The binder covers a broad patch on a rhodanese domain-containing protein from Naegleria. The patch takes in a tyrosine-rich loop, a short strand carrying two histidines, a helical stretch where glutamates sit among aliphatic side chains, and the segment leading into the acidic C-terminal tail.

Target sequence: MKIEFIEPEDLRYRIESNDQNFHIIDLRDYDYSVGYIRTPTEEQYHHITTEEFTTEVVKQLISENVLSSNSRVDFIFHCFYSQQRGPTAAMKMSNILKNLDDSNSDVESRIGVKVLRGGWGLWNTRFYNDEKVIVKLPDSEEEESTSDEDDDEY

The binder is a 119-residue nanobody (VHH), which starts as: QVQLVESGGGLVQAGGSLRLSCAASGSISFILSQGWYRQAPGKQRELVATITFNGFTIYADSVKGRFTISRDNAKNTVYLQMNSLKPEDTAVYYCRHFIYRRDGGYDYWGQGTQVTVSS

Predicted starting complex, target first:
């Protein structure tokens, strides 16, 4: 099964073009850091861990985001590096879509499944501190100050 | 530290309703998601419902249409409204808060509250 990748610059172009025909599936868990990818609308970003990413969730994503329009819709998966969790979830979605063929083949043809190359790590490095494409969570900017902090093992 | 306080479980007749709640307290920087899981005797813990910080909800197929997850961001509290309860909903229900702290995401779990649905 072929995994299609999207490059960070191409996804950035879609964000800056206010393209609403894609959804990001962020599979990070304990390694969630800094923030997340800014999308044109908040409804285009989903933090769903590998354990949560089930057949039921795929059907819900399709029902809420694909059946409501006639446009082609891309689901773009990533984790921290997009080397394991992202590609695995993308393959899982592709397999689920194949098993819907007999009743939803028209819908399947309108769905793209892609993986963001380099994941969050490359995104955050390539576009460091660019609020047009990154939403920073509280505390993340203070951690950039380096010094003494800490460790946080609380 | 973060602590979760669950409430709302109990015994109810089939067809009845219960509302669970789970409030997080302590040093909370950003809640990434909140949810409910359940474990019946002899079974593995399973997802019941999750709500992400931007409002995406996830339901197990067995509860969709009967259960509703919601939250109050000001109180760091997540709720599970359980309607049309069935004996097979009997389980210990656990709340989960996934919270970003400093440099990572951390799971916090409640102690569990028993829900028993009599036939």
């Amino acid at each position: 099964m072929k995994i299609e990748f999207i490059e960070p610059e191409d996804l950035r172009y879609r964000i800056e073009s206010n393209d609403q025909n894609f959804h990001i599936i962020d599979l990070r868990d304990y390694d969630y850091s800094v923030g997340y990818i800014r999308t044109p609308t908040e409804e285009q970003y989903h933090h769903i861990t590998t354990e949560e990413f089930t057949t039921e969730v795929v059907k819900q994503l399709i029902s809420e985001n694909v059946l409501s329009s006639n446009s082609r819709v891309d689901f773009i998966f990533h984790c921290f590096y997009s080397q394991q969790r992202g590609p695995t979830a993308a393959m899982k979605m592709s397999n689920i879509l194949k098993n819907l063929d007999d009743s939803n083949s028209d819908v399947e043809s309108r769905i793209g499944v892609k993986v963001l190359r380099g994941g969050w790590g490359l995104w955050n490095t390539r576009f460091y501190n660019d609020e047009k494409v990154i939403v920073k969570l509280p505390d993340s900017e203070e951690e950039e100050s380096t010094s003494d902090e800490d460790d946080d093992e609380y | 530290q973060v602590q979760l306080v669950e409430s709302g479980g109990g015994l109810v007749q089939a067809g009845g309703s219960l509302r669970l709640s789970c409030a997080a307290s302590g040093s909370i920087s950003f809640i990434l998601s909140q949810g409910w899981y359940r474990q019946a005797p002899g079974k593995q813990r399973e997802l019941v419902a999750t709500i992400t910080f931007n409002g995406f909800t996830i339901y197990a197929d067995s509860v969709k249409g009967r259960f509703t997850i919601s939250r109050d961001n000001a109180k760091n509290t997540v709720y599970l409204q359980m309607n049309s309860l069935k004996p097979e909903d009997t389980a210990v229900y656990y709340c989960r808060h996934f919270i970003y702290r400093r440099d990572g995401g951390y799971d916090y779990w409640g102690q569990g509250t028993q829900v028993t649905v009599s036939s």

Numbering runs sequentially along each chain and follows no antibody scheme. Every structure and outcome here is a computer prediction of binding, with nothing measured at the bench.

In the starting model, CDR1 rests Phe30 on the target's Leu137 and Pro138. CDR2 lies across the strand and helical stretch, while CDR3 spans from the target's Glu52 to its tyrosine-rich loop. Each trial mutates the running best and is compared with it.

## Trial 1: Phe56→Trp

Phe56→Trp in CDR2 outperforms the starting design in silico and becomes the running best. The phenylalanine sits against the target's His46, Ile48, Gln60 and Leu61. Tryptophan keeps all but His46 and adds a hydrogen bond to the target's Glu64. An indole plausibly suits this spot because it covers hydrophobic surface while offering an NH to a nearby carboxylate. Binder Thr50 also gains a hydrogen bond to target Glu52.

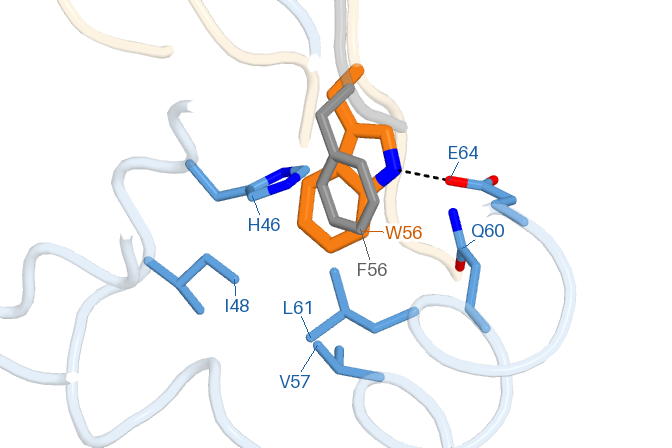
Phe56→Trp, with the old side chain in gray, the new one in orange and target residues, including Ile48, Leu61 and Glu64, in blue. The close-ups each come from a single predicted structure, whose polar contacts are dashed; the description keeps to bonds found in a majority of the models.

## Trial 2: Thr50→Pro and Asn54→Tyr

Together, the CDR2 mutations Thr50→Pro and Asn54→Tyr have a strongly negative predicted effect, and both are dropped. In the running best, Thr50 hydrogen-bonds to target Glu52, and Asn54 to the backbone of target Tyr45. The variant cannot be placed reliably on the target, so its contacts are unknown. Proline might distort the binder's strand, or tyrosine might be too bulky, but the trial cannot separate the two.

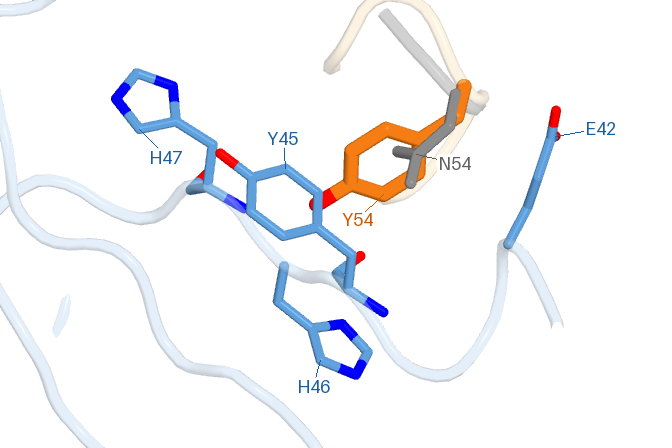
Asn54→Tyr, with the variant overlaid on the earlier design's pose, beside target Glu42, Tyr45, His46 and His47.

## Trial 3: Ile58→Phe

The predicted effect of Ile58→Phe, also in CDR2, is positive, so it carries forward. Isoleucine touches only Val57 on the target, whereas the ring reaches both Glu56 and Val57, suggesting that broader coverage of this helix helps. Elsewhere, binder Gly104 gains a backbone hydrogen bond with target Tyr32, and Thr50 loses its bond to target Glu52.

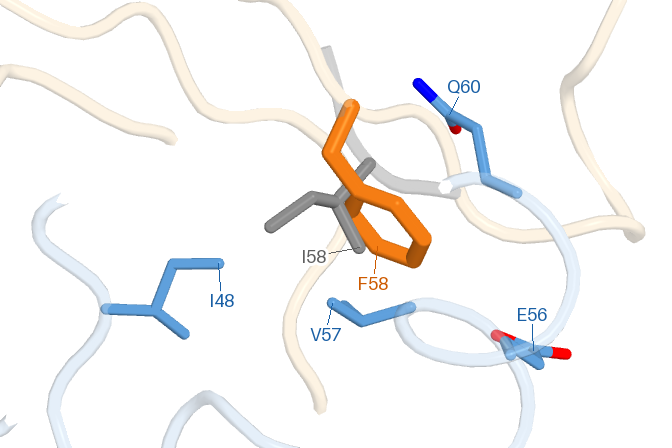
Ile58→Phe beside target Ile48, Glu56, Val57 and Gln60.

## Trial 4: Phe58→Thr

Phe58→Thr underperforms in silico by a wide margin, and phenylalanine stays. Threonine keeps the contact with target Val57 but gives up Glu56. The binder also shifts on the target, and its Ser29 loses contact with target Ser140. Across isoleucine, phenylalanine and threonine, the likely pattern is that a larger nonpolar surface seats this part of CDR2 better.

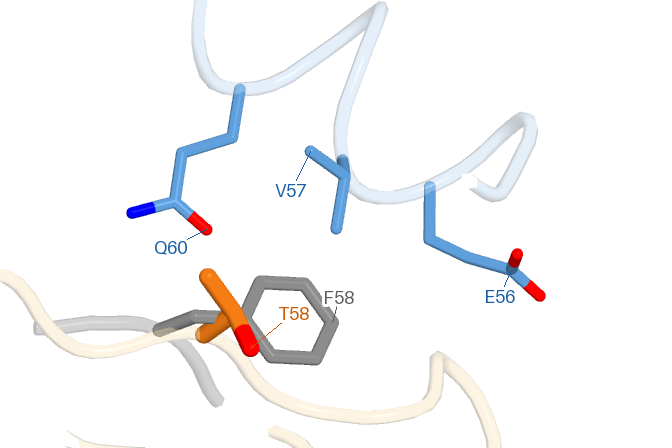
Phe58→Thr with target Glu56, Val57 and Gln60.

## Trial 5: Gly105→Ala

In CDR3, Gly105→Ala has a negative predicted effect and is set aside. Either residue makes a backbone hydrogen bond with target Tyr30, but the neighboring binder Gly104 loses its bond to target Tyr32. The added methyl may nudge the loop in this version of the binder, though the contacts give no firm explanation.

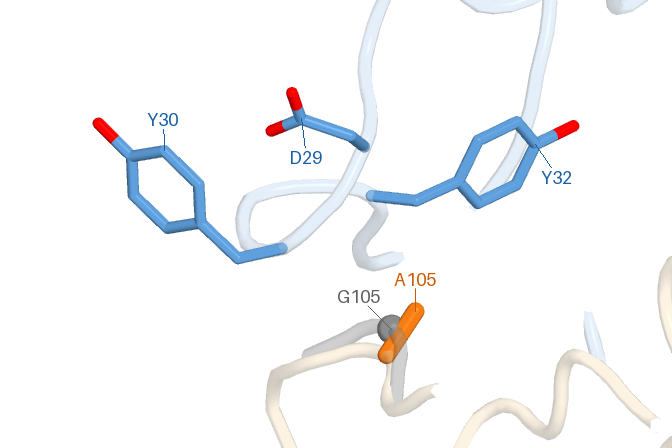
Gly105→Ala near target Asp29, Tyr30 and Tyr32.

## Trial 6: Phe98→Arg

With Phe98→Arg in CDR3, the design outperforms the running best in silico and replaces it. Phenylalanine lies against the target's Asp29 and His47, fairly polar company for a hydrophobic ring. Arginine instead contacts target Thr49 and forms a salt bridge with Glu52, which already pairs with binder Arg96. The better charge match probably explains the gain, which comes despite the loss of Gly104's backbone bond to target Tyr32.

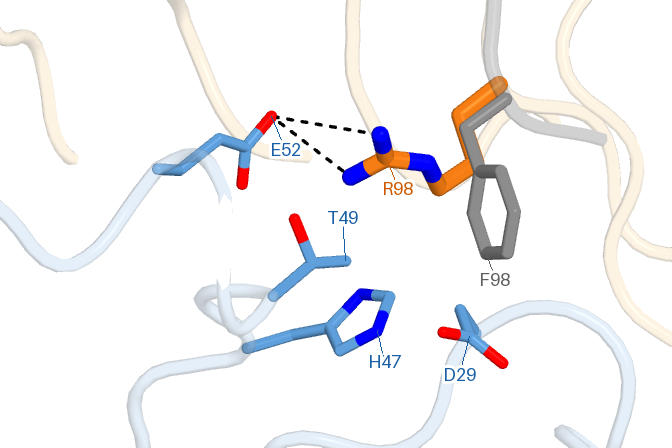
Phe98→Arg among target Asp29, His47, Thr49 and Glu52.

## Trial 7: Trp56→Phe

The reversion Trp56→Phe has a large negative predicted effect, so tryptophan is retained. Both rings contact the target's Ile48, Val57 and Leu61, but phenylalanine has no donor for Glu64. Binder Arg98 also loses its salt bridge to target Glu52. With the hydrophobic partners unchanged, the lost polar interactions are the likelier cause.

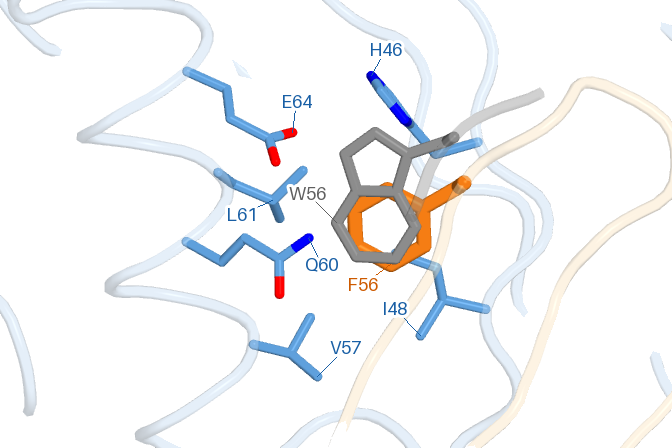
Trp56→Phe with target Ile48, Val57, Leu61 and Glu64.

## Trial 8: Arg98→Gln

Arg98→Gln underperforms in silico, leaving arginine in place. The salt bridge to target Glu52 and the packing against Thr49 give way to glancing contacts with target His47 and Thr49. Since both phenylalanine and glutamine fall short of arginine, the position seems to reward positive charge and reach more than polarity alone.

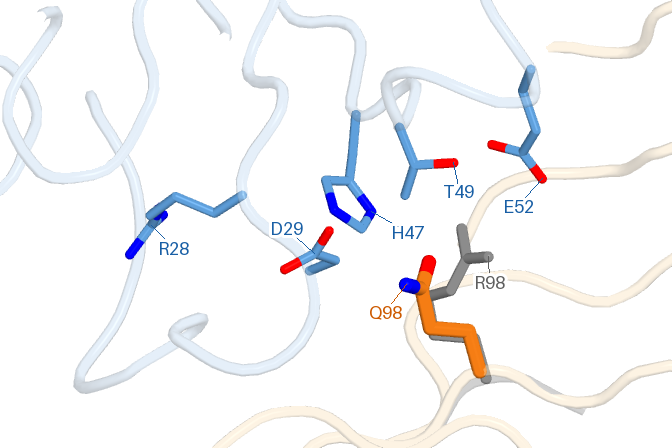
Arg98→Gln near target Asp29, His47, Thr49 and Glu52.

## Trial 9: Thr52→Gln and Gly105→Ala

Pairing Thr52→Gln in CDR2 with Gly105→Ala in CDR3 gives a positive predicted effect, and both join the running best. Binder Thr52 only grazes target His47, while the longer glutamine hydrogen-bonds to that residue's backbone. Ala105 trades the backbone bond with target Tyr30 for packing against Tyr32. Binder Gly104 regains its bond to target Tyr32, Tyr100 adds packing against target Val34, and Leu32 loses contact with target His47.

Alanine alone is unfavorable in trial 5, which makes glutamine a tempting explanation. However, the background has changed and glutamine is not tested alone, so the gain belongs to the pair.

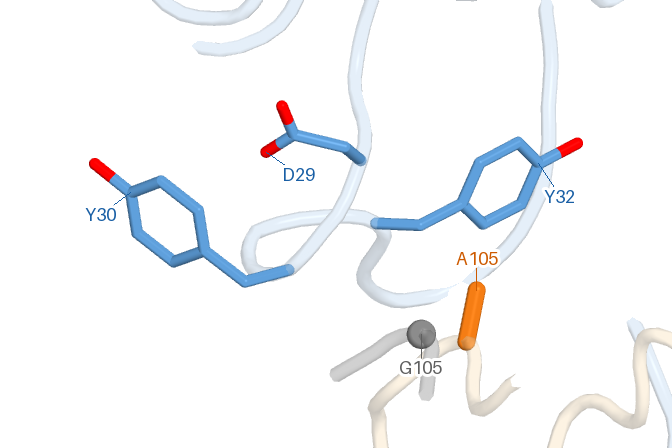
Gly105→Ala, one of the paired mutations, with target Asp29, Tyr30 and Tyr32.

## Trial 10: Phe30→Met

Phe30→Met in CDR1 heavily underperforms in silico and is discarded. The ring covers the target's Leu137 and Pro138, whereas methionine reaches only Pro138. CDR3 changes too: Tyr100 loses its packing and hydrogen bond with target Val34, and Gly104 loses its bond to target Tyr32. A new salbridge-forming contact between binder Arg102 and target Glu142 does not make up the difference.

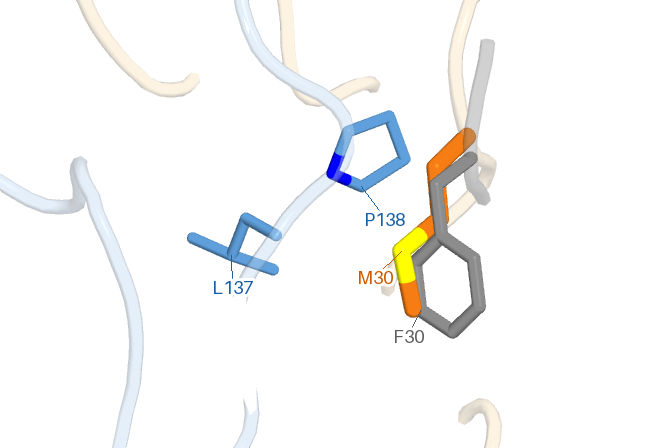
Phe30→Met beside target Leu137 and Pro138.

## Trial 11: Phe30→Arg

For Phe30→Arg, the predicted effect is strongly negative, so Phe30 remains. Arginine also keeps target Pro138 and loses Leu137, and the same CDR3 contacts with target Val34 and Tyr32 disappear. Two flexible side chains, one nonpolar and one charged, thus behave alike. This suggests that the ring's shape matters, perhaps because it also helps position CDR3.

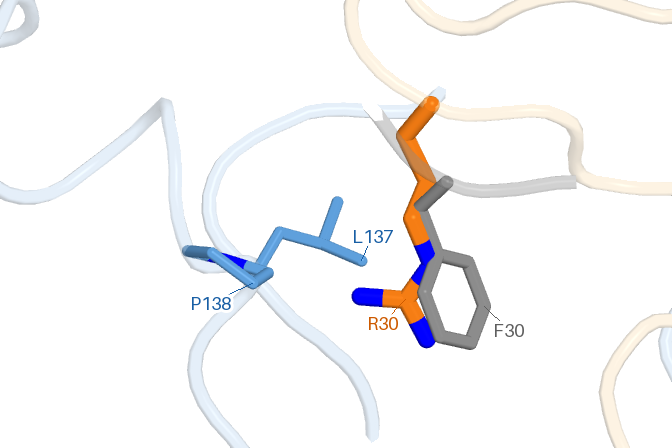
Phe30→Arg beside target Leu137 and Pro138.

## Trial 12: Trp56→Phe

Repeated on the design that now carries Gln52 and Ala105, Trp56→Phe underperforms sharply in silico and is not kept. Tryptophan contacts the target's His46, Ile48 and Leu61 and hydrogen-bonds to Glu64. Phenylalanine loses Ile48 and merely rests against Glu64, although binder Phe58 picks up target Gln60. The Glu64 hydrogen bond distinguishes the two rings in every comparison, which strengthens the case for the indole NH.

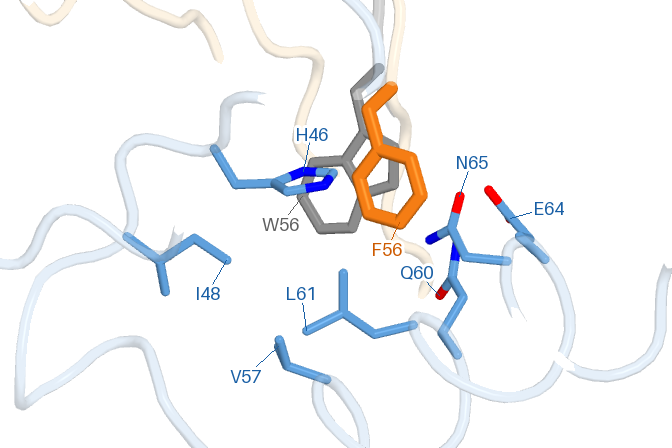
Trp56→Phe among target His46, Ile48, Gln60, Leu61 and Glu64.

## Trial 13: Tyr100→Leu

Tyr100→Leu in CDR3 has a large negative predicted effect, and the running best is unchanged. Tyrosine spans the target's Tyr32, Ser33, Val34 and Leu137 and hydrogen-bonds to the Val34 backbone. Leucine keeps only Ser33 and Leu137, presumably because it lacks both the ring and the hydroxyl. Nearby, binder Arg101 gains a backbone bond to target Ser140. At target Tyr32, Gly104 loses its backbone bond, while Ala105 swaps its packing for one.

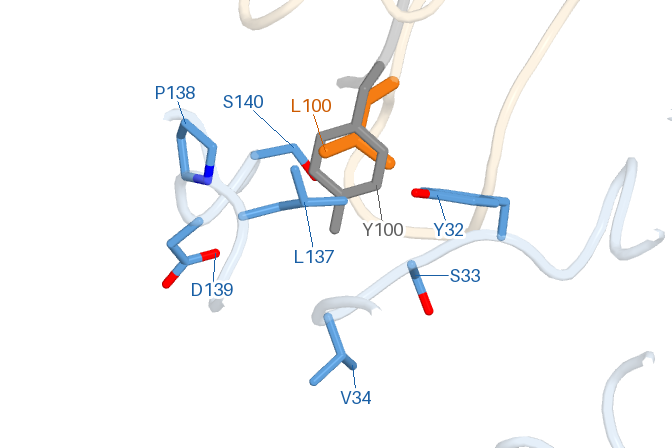
Tyr100→Leu with target Tyr32, Ser33, Val34 and Leu137.

## Trial 14: Arg96→Lys

Arg96→Lys in CDR3 is essentially neutral in silico, so the running best keeps arginine. Both side chains form a salt bridge with target Glu52. What seems to count here is the positive charge, which either can supply.

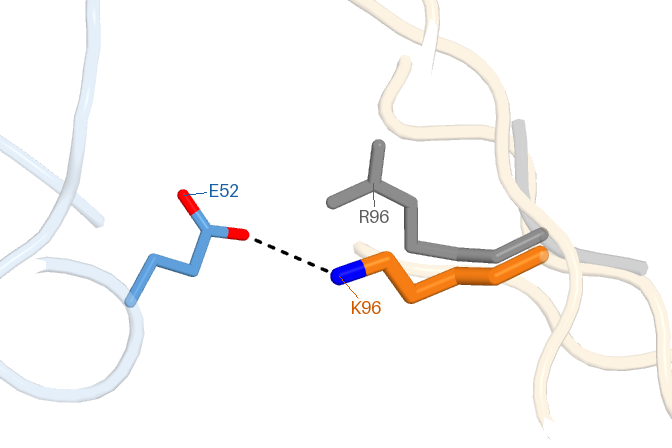
Arg96→Lys next to target Glu52.

## Trial 15: Ser27→Asp and Gly104→Arg

The combination of Ser27→Asp in CDR1 and Gly104→Arg in CDR3 outperforms the running best in silico, and both are kept. Ser27 has no stable target contact, whereas aspartate hydrogen-bonds to target Ser140, despite lying near the like-charged Glu143. Arg104 gives up glycine's backbone bond to target Tyr32 and only brushes Tyr30 and Tyr32.

Binder Ser29 gains a hydrogen bond to the backbone of target Ser140, Gln52 settles against target His47, and Tyr100 reaches target Pro138. Better anchoring near the tail may explain the result, but neither mutation is isolated.

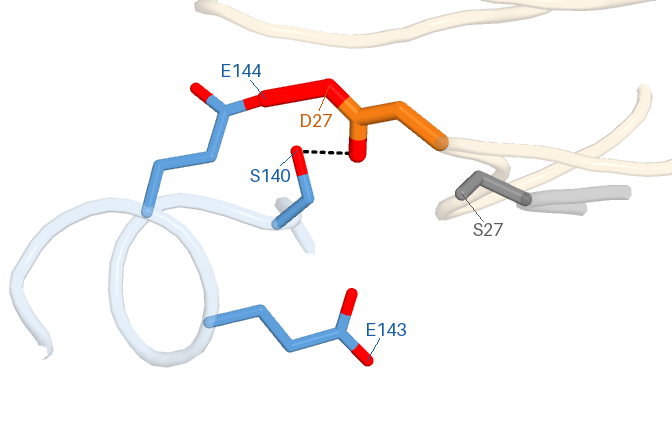
Ser27→Asp near target Ser140, Glu143 and Glu144.

## What this target wants

The best design overall comes from trial 15 and far outperforms the start in silico, with a confidently predicted interface. It carries Ser27→Asp, Thr52→Gln, Phe56→Trp, Ile58→Phe, Phe98→Arg, Gly104→Arg and Gly105→Ala.

Final sequence: QVQLVESGGGLVQAGGSLRLSCAASGDISFILSQGWYRQAPGKQRELVATIQFNGWTFYADSVKGRFTISRDNAKNTVYLQMNSLKPEDTAVYYCRHRIYRRDRAYDYWGQGTQVTVSS

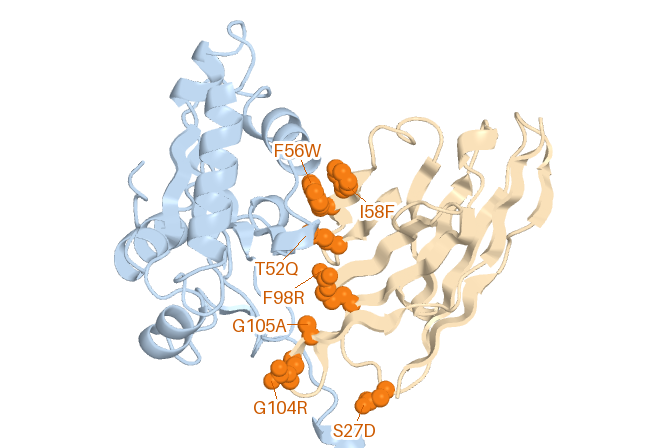
The whole final complex, with the target in pale blue, the binder in pale orange and side chains that differ from the start as orange spheres.

The predictions favor aromatic anchors at four binder positions. Phe30 covers target Leu137 and Pro138, and Tyr100 links that segment to the tyrosine-rich loop. Trp56 combines packing against target Ile48 and Leu61 with a hydrogen bond to Glu64, and Phe58 covers target Glu56 and Val57.

They also favor positive charge facing target Glu52, with arginine or lysine at binder position 96 and arginine at 98. Hydrogen bonds from binder Asp27 and Gln52 may help, though each is supported only as part of a pair.

The changes to avoid, on these predictions, are replacing the anchors with smaller or more flexible side chains, removing the donor at 56 or the charge at 98, and combining proline at 50 with tyrosine at 54. Although the target is acidic, positive charge is not favored everywhere: replacing phenylalanine with arginine improves predicted binding at 98, where it finds a carboxylate partner, and greatly weakens it at 30, where it faces leucine and proline.